User: The target is a Tox-PAAR-like domain-containing protein from Candidatus Paracaedibacteraceae.

Target sequence: MAQLLVNNAIMMCSFGSAPCNLVVLDPTVQGGNNPMANIMDYVFPTNISGFKMCTSPGNPSVAAKFGAPSPCSPVISAPWAPGIPDVLVRNMPAVDNTCMLNCGFGGVINVNFAGQVNDMAT

Starting minibinder: DPDKYLYPDENTDTIYISEGNKVLAAVNVKGKEAEVELDEKTGTVTITVTKKDGRVIVLPLQGKYEIKDRSPRIRYRRQ

Every structure and binding outcome here comes from prediction, not measurement.

How does the binder mutation P72K affect the thermodynamic favourability of binding?

Expert: It is predicted to be essentially unaffected. Position 72 lies in a binder loop, where neither proline nor lysine makes lasting contact with the target, so the added charge has no evident partner. The starting sequence remains the best design so far.

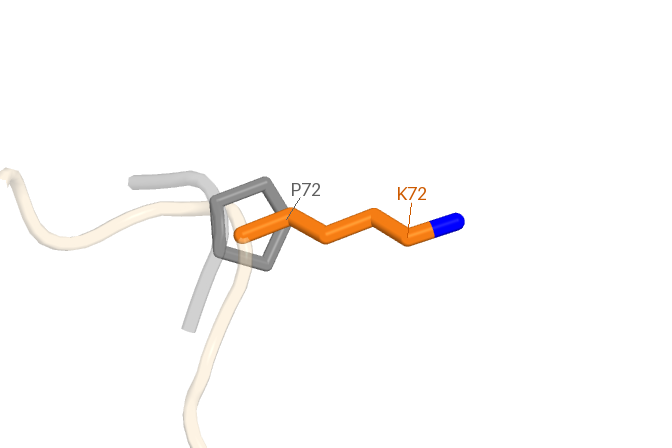
P72K, with the old side chain gray and the new one orange; target residues, blue in close-ups, are too distant to appear here. Dashes in these pictures mark polar contacts in a single prediction; the discussion ignores those that don't recur across predictions.

User: Can you tell me how binding shifts, if at all, with V56T?

Expert: It doesn't shift appreciably in the prediction. On binder strand 6, valine grazes target A2, and the similarly sized but more polar threonine grazes target M1 and A2. Elsewhere, the salt bridge from binder K51 to target D86 disappears at no clear net cost. The mutation is not kept.

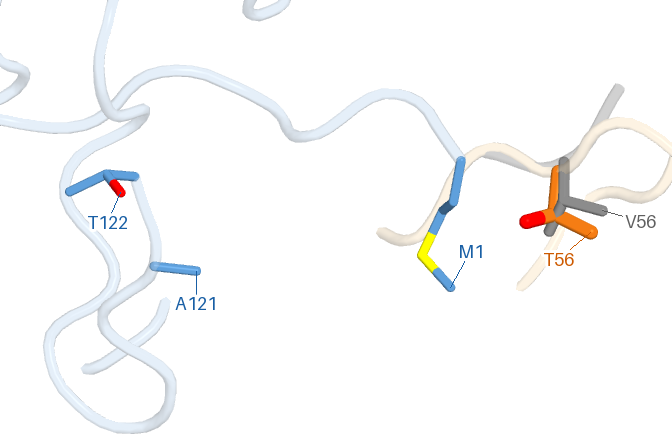
V56T, shown with target M1, A121 and T122.

User: Does the L24Y candidate outperform the best design so far?

Expert: No, it is predicted to underperform. L24, on binder strand 3, rests against target T28 and shares a backbone hydrogen bond with target R90. With tyrosine, no reliable bound arrangement emerges. The larger ring may fit poorly here, though that is an inference. Leucine stays.

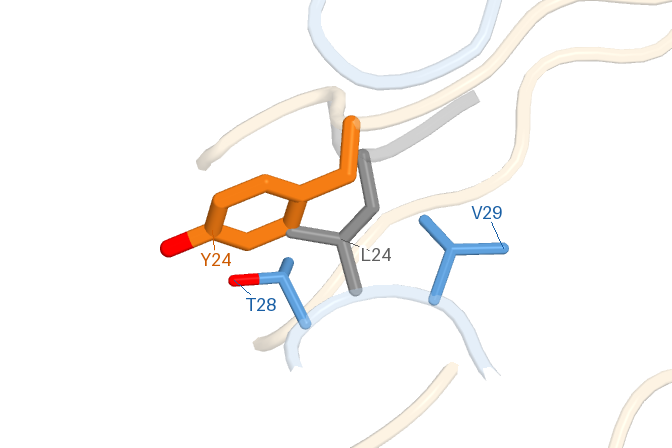
L24Y beside target T28 and V29.

User: Quick check on L24N, K51H and L59Y together: gain, loss, or wash?

Expert: A large predicted loss. Beforehand, binder L24 lies against target T28, K51 on strand 5 pairs with target D86, and L59 on strand 6 meets target L4 and M36. The candidate cannot be placed on the target with confidence. It alters hydrophobic packing on both strands along with a charge pair, so no single mutation can be blamed, and none is kept.

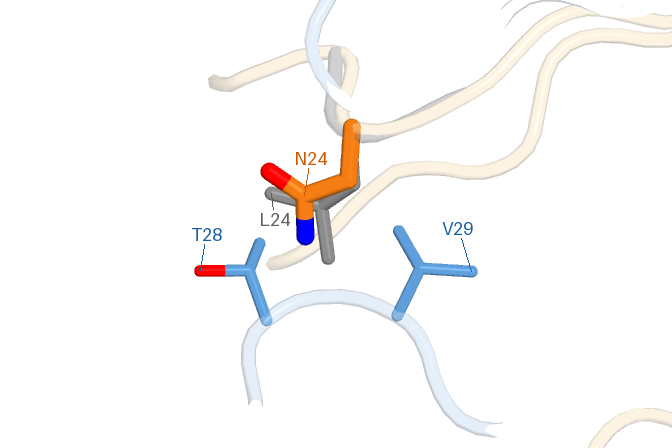
L24N with target T28 and V29.

User: I'm curious whether N11D leaves the target bound more firmly.

Expert: No, about as firmly, according to the model. This binder loop position has no persistent contact as either asparagine or aspartate, which may be why the negative charge matters little. N11 stays.

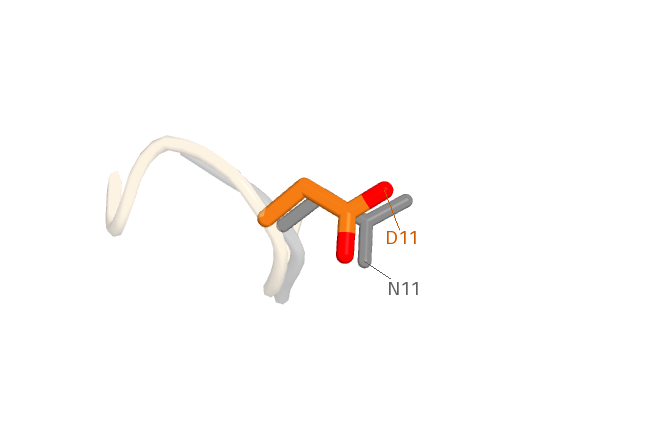
N11D, with no target residue near enough to draw.

User: What's the verdict on A26E, I57L and V58T?

Expert: Neutral, with predicted binding about unchanged. On binder strand 3, E26 keeps alanine's backbone hydrogen bond with target L88 and adds packing against that residue. On strand 6, I57L trades contact with target V87 for target L4, while V58T keeps a slight touch on target L4 and also brushes target A2. The changes may be individually small or may cancel out. They are not carried forward.

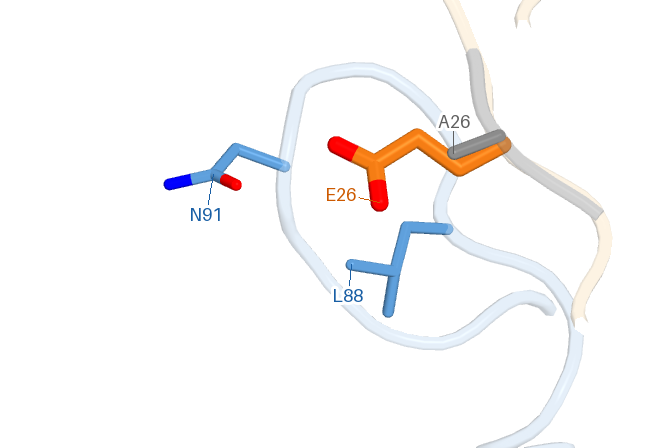
A26E near target L88 and N91.

User: How is the favourability of binding affected by K22R?

Expert: It is computed to stay about the same. Both side chains are long and positive, and neither engages the target steadily from this spot on binder strand 3. The starting sequence is still the best design so far.

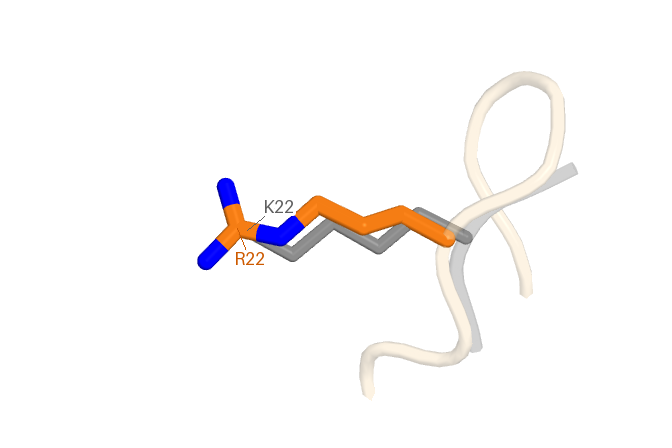
K22R, with no target residue within drawing range.

User: How does binding shift, if at all, with A26G, I57L and Q62R?

Expert: It shifts downward in the prediction. Originally, binder A26 bonds through its backbone to target L88, and binder I57 sits against target V87. Binder Q62, in a loop, pairs with the backbone of target Q30 and lies against Q30 and N33. The candidate has no dependable pose. Glycine could loosen the strand, or arginine could suit the loop poorly, but their effects cannot be separated from each other or from I57L. All are dropped.

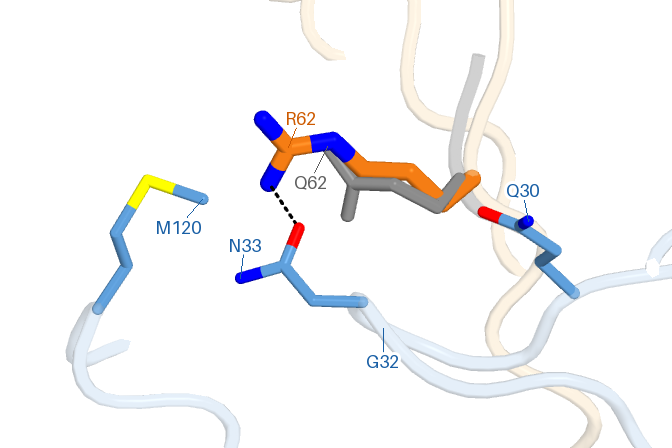
Q62R among target Q30, G32, N33 and M120.

User: Does a candidate with L24D, K51E and L61H outperform the best design so far?

Expert: No, it is predicted to underperform by a wide margin, and its placement is uncertain. L24D puts a charge where leucine packed against target T28. K51E turns the salt bridge with target D86 into a possible repulsion, and L61H replaces a strand 6 leucine that skimmed target V29 and Q30. Any of these could contribute, and none is retained.

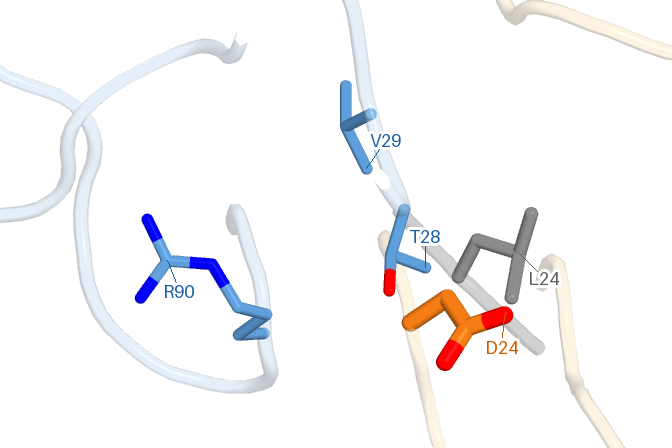
L24D with target T28, V29 and R90.

User: K22R, A25L and V56T together: gain, loss, or wash?

Expert: A predicted gain. On binder strand 3, A25 only grazed target V29, L88 and V89, whereas leucine settles against V89. Binder R22 now forms a salt bridge with target D26, and binder T56 brushes target M1 and M120 through T122. Binder L24 and A26 gain packing with target V29 and L88 respectively, while binder K51 loses its bridge to target D86 and binder L59 leaves target M36.

Since K22R and V56T each changed little alone, better hydrophobic filling by A25L is the likeliest explanation, although the mutations may work together. All three enter the best design so far.

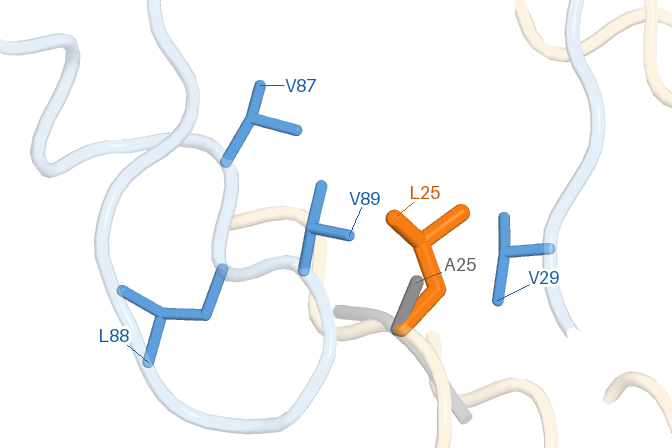
A25L alongside target V29, V87, L88 and V89.

User: I'd like to know whether adding P8H, T44D and R78K leaves the target bound more firmly.

Expert: Yes, more firmly, as modelled. These positions, on binder strands 1, 5 and 7, have no stable target contact before or after. Elsewhere, binder Q62 gains hydrogen bonds to the backbone of target G32 and N33, plus packing against G32. The contacts don't explain how the mutations would cause that, or which one matters. This candidate becomes the best design so far.

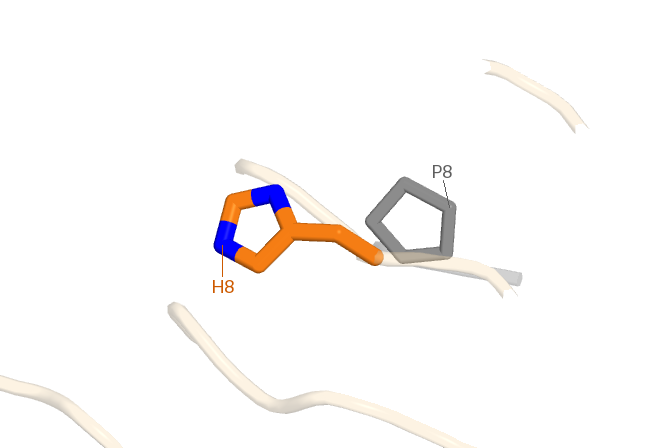
P8H, with no target residue close enough to show.

User: What's the verdict on P60K?

Expert: Favourable: predicted binding improves greatly. In the best design so far, P60 on binder strand 6 only skims target Q30, G31, G32 and N118. K60 makes a hydrogen bond through its backbone to target D119. Proline has no amide hydrogen to donate and restricts a strand's shape, so the benefit plausibly comes from freeing the backbone, perhaps more than from lysine's charge. P60K is carried forward.

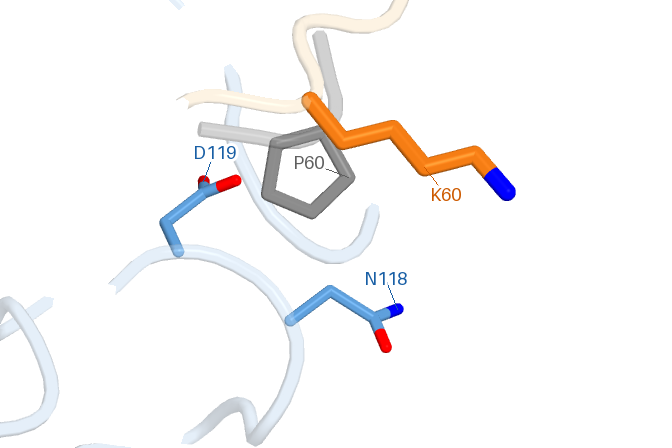
P60K next to target N118 and D119.

User: How do A26R, V27L and I57F affect the thermodynamic favourability of binding?

Expert: It is predicted to go down sharply. Before the change, binder A26 bonds to and nestles against target L88, its strand 3 neighbour V27 lightly touches target D86, and binder I57 fits against target V87 and A121. Afterwards there is no trustworthy pose. Every replacement is larger, so crowding is a reasonable guess, but no one mutation is isolated. The candidate is set aside.

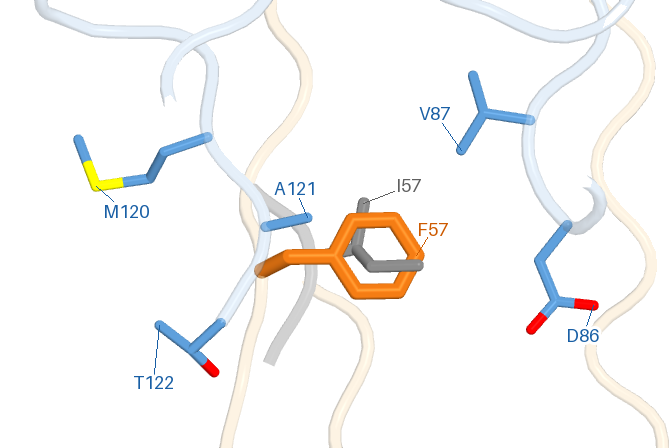
I57F laid onto the earlier design's pose, with target D86, V87, M120, A121 and T122.

User: Could you tell me how binding shifts with E19Q, L24F and A26I?

Expert: Predicted binding shifts downward. The mutated binder positions keep their partners: residue 19 on strand 2 grazes target T28, residue 24 holds target T28 and R90, and residue 26 holds target L88. Binder N28 gains a hydrogen bond to target D86, while binder I57 loses its packing with target A121. That hints at an altered fit without clearly explaining the decline. These mutations are not kept.

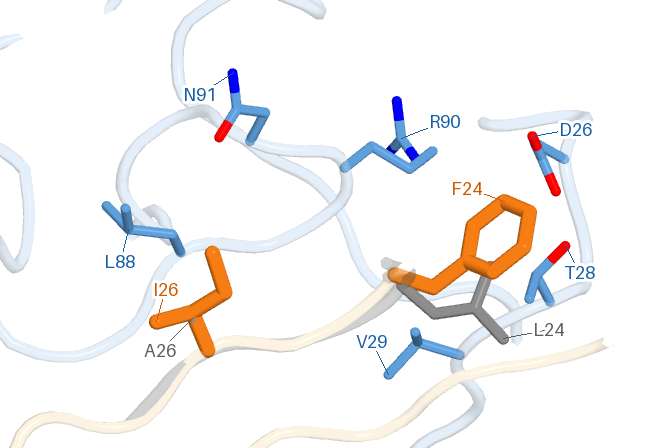
L24F and A26I with target D26, T28, V29, L88, R90 and N91.

User: Does K51R outperform the best design so far?

Expert: No, they are predicted to perform alike. Binder K51 by now makes only glancing contact with target D86, and arginine restores a salt bridge. Such pairs often yield little when they compete with water, which may apply here. Lysine stays.

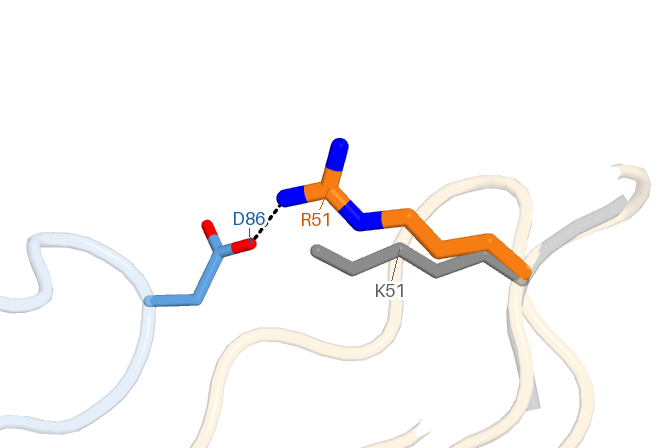
K51R and target D86.

User: Quick check on L24F alone: gain, loss, or wash?

Expert: A predicted loss. Like leucine, phenylalanine lies against target T28 and keeps the backbone bond with target R90, so the contacts don't reveal the cause. Together with L24Y, this suggests that an aromatic ring suits the site less well than leucine's branched shape. It could also account for the decline when L24F came with E19Q and A26I. Leucine is retained.

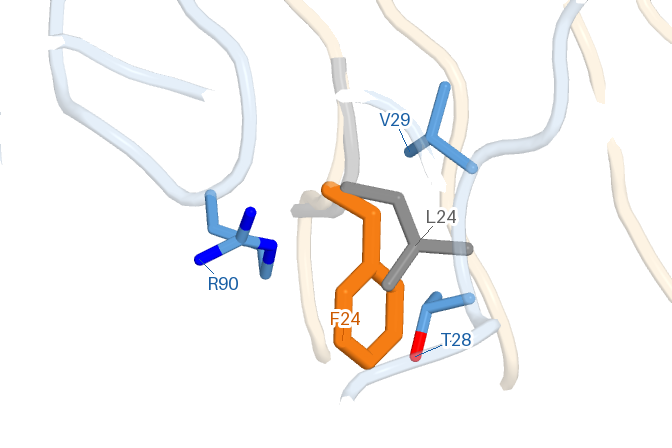
L24F beside target T28, V29 and R90.

User: Which design is best overall?

Expert: The one carrying P8H, K22R, A25L, T44D, V56T, P60K and R78K. Its predicted binding is far better than that of the start, and its interface is modelled with confidence.

Final sequence: DPDKYLYHDENTDTIYISEGNRVLLAVNVKGKEAEVELDEKTGDVTITVTKKDGRTIVLKLQGKYEIKDRSPRIRYRKQ

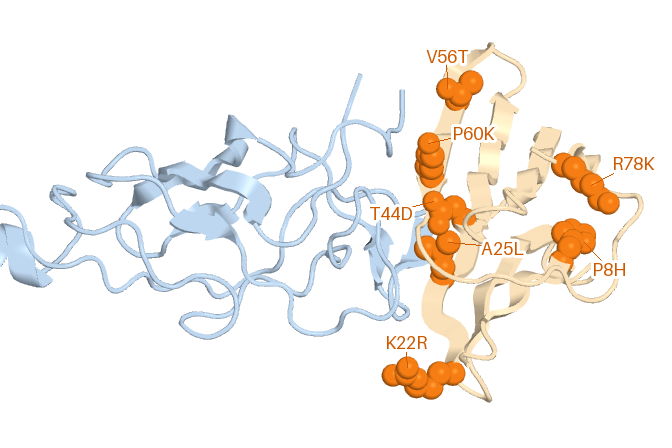
The final complex, with the target pale blue, the binder pale orange and side chains that differ from the start as orange spheres.

User: What does this target want from a binder?

Expert: The predictions favour backbone pairing along two binder strands, supported by medium-sized hydrophobic side chains. On strand 3, binder L24, A26 and N28 pair with target R90, L88 and D86. On strand 6, binder T56 and V58 pair with target T122 and M120, and the backbone of K60 bonds to target D119. Position 60 appears to benefit from a free backbone amide, though lysine is the only replacement tried.

For packing, the favoured binder has leucine at 24 against target T28, leucine at 25 against target V89, and aliphatic I57 and L59 against target V87. Polar residues complete the interface: binder Q62 bonds to the backbone of target Q30, G32 and N33, binder K4 bonds to that of target T28, and binder K32 forms a salt bridge with target D86. A further bridge to D86 from binder position 51 adds no clear predicted benefit.

The predictions argue against aromatic residues at binder position 24 and proline at 60. They also disfavour combinations that put a small polar residue at 24, pair glycine at 26 with arginine at 62, or enlarge 26, 27 and 57 at once, although the individual contributions there remain unresolved.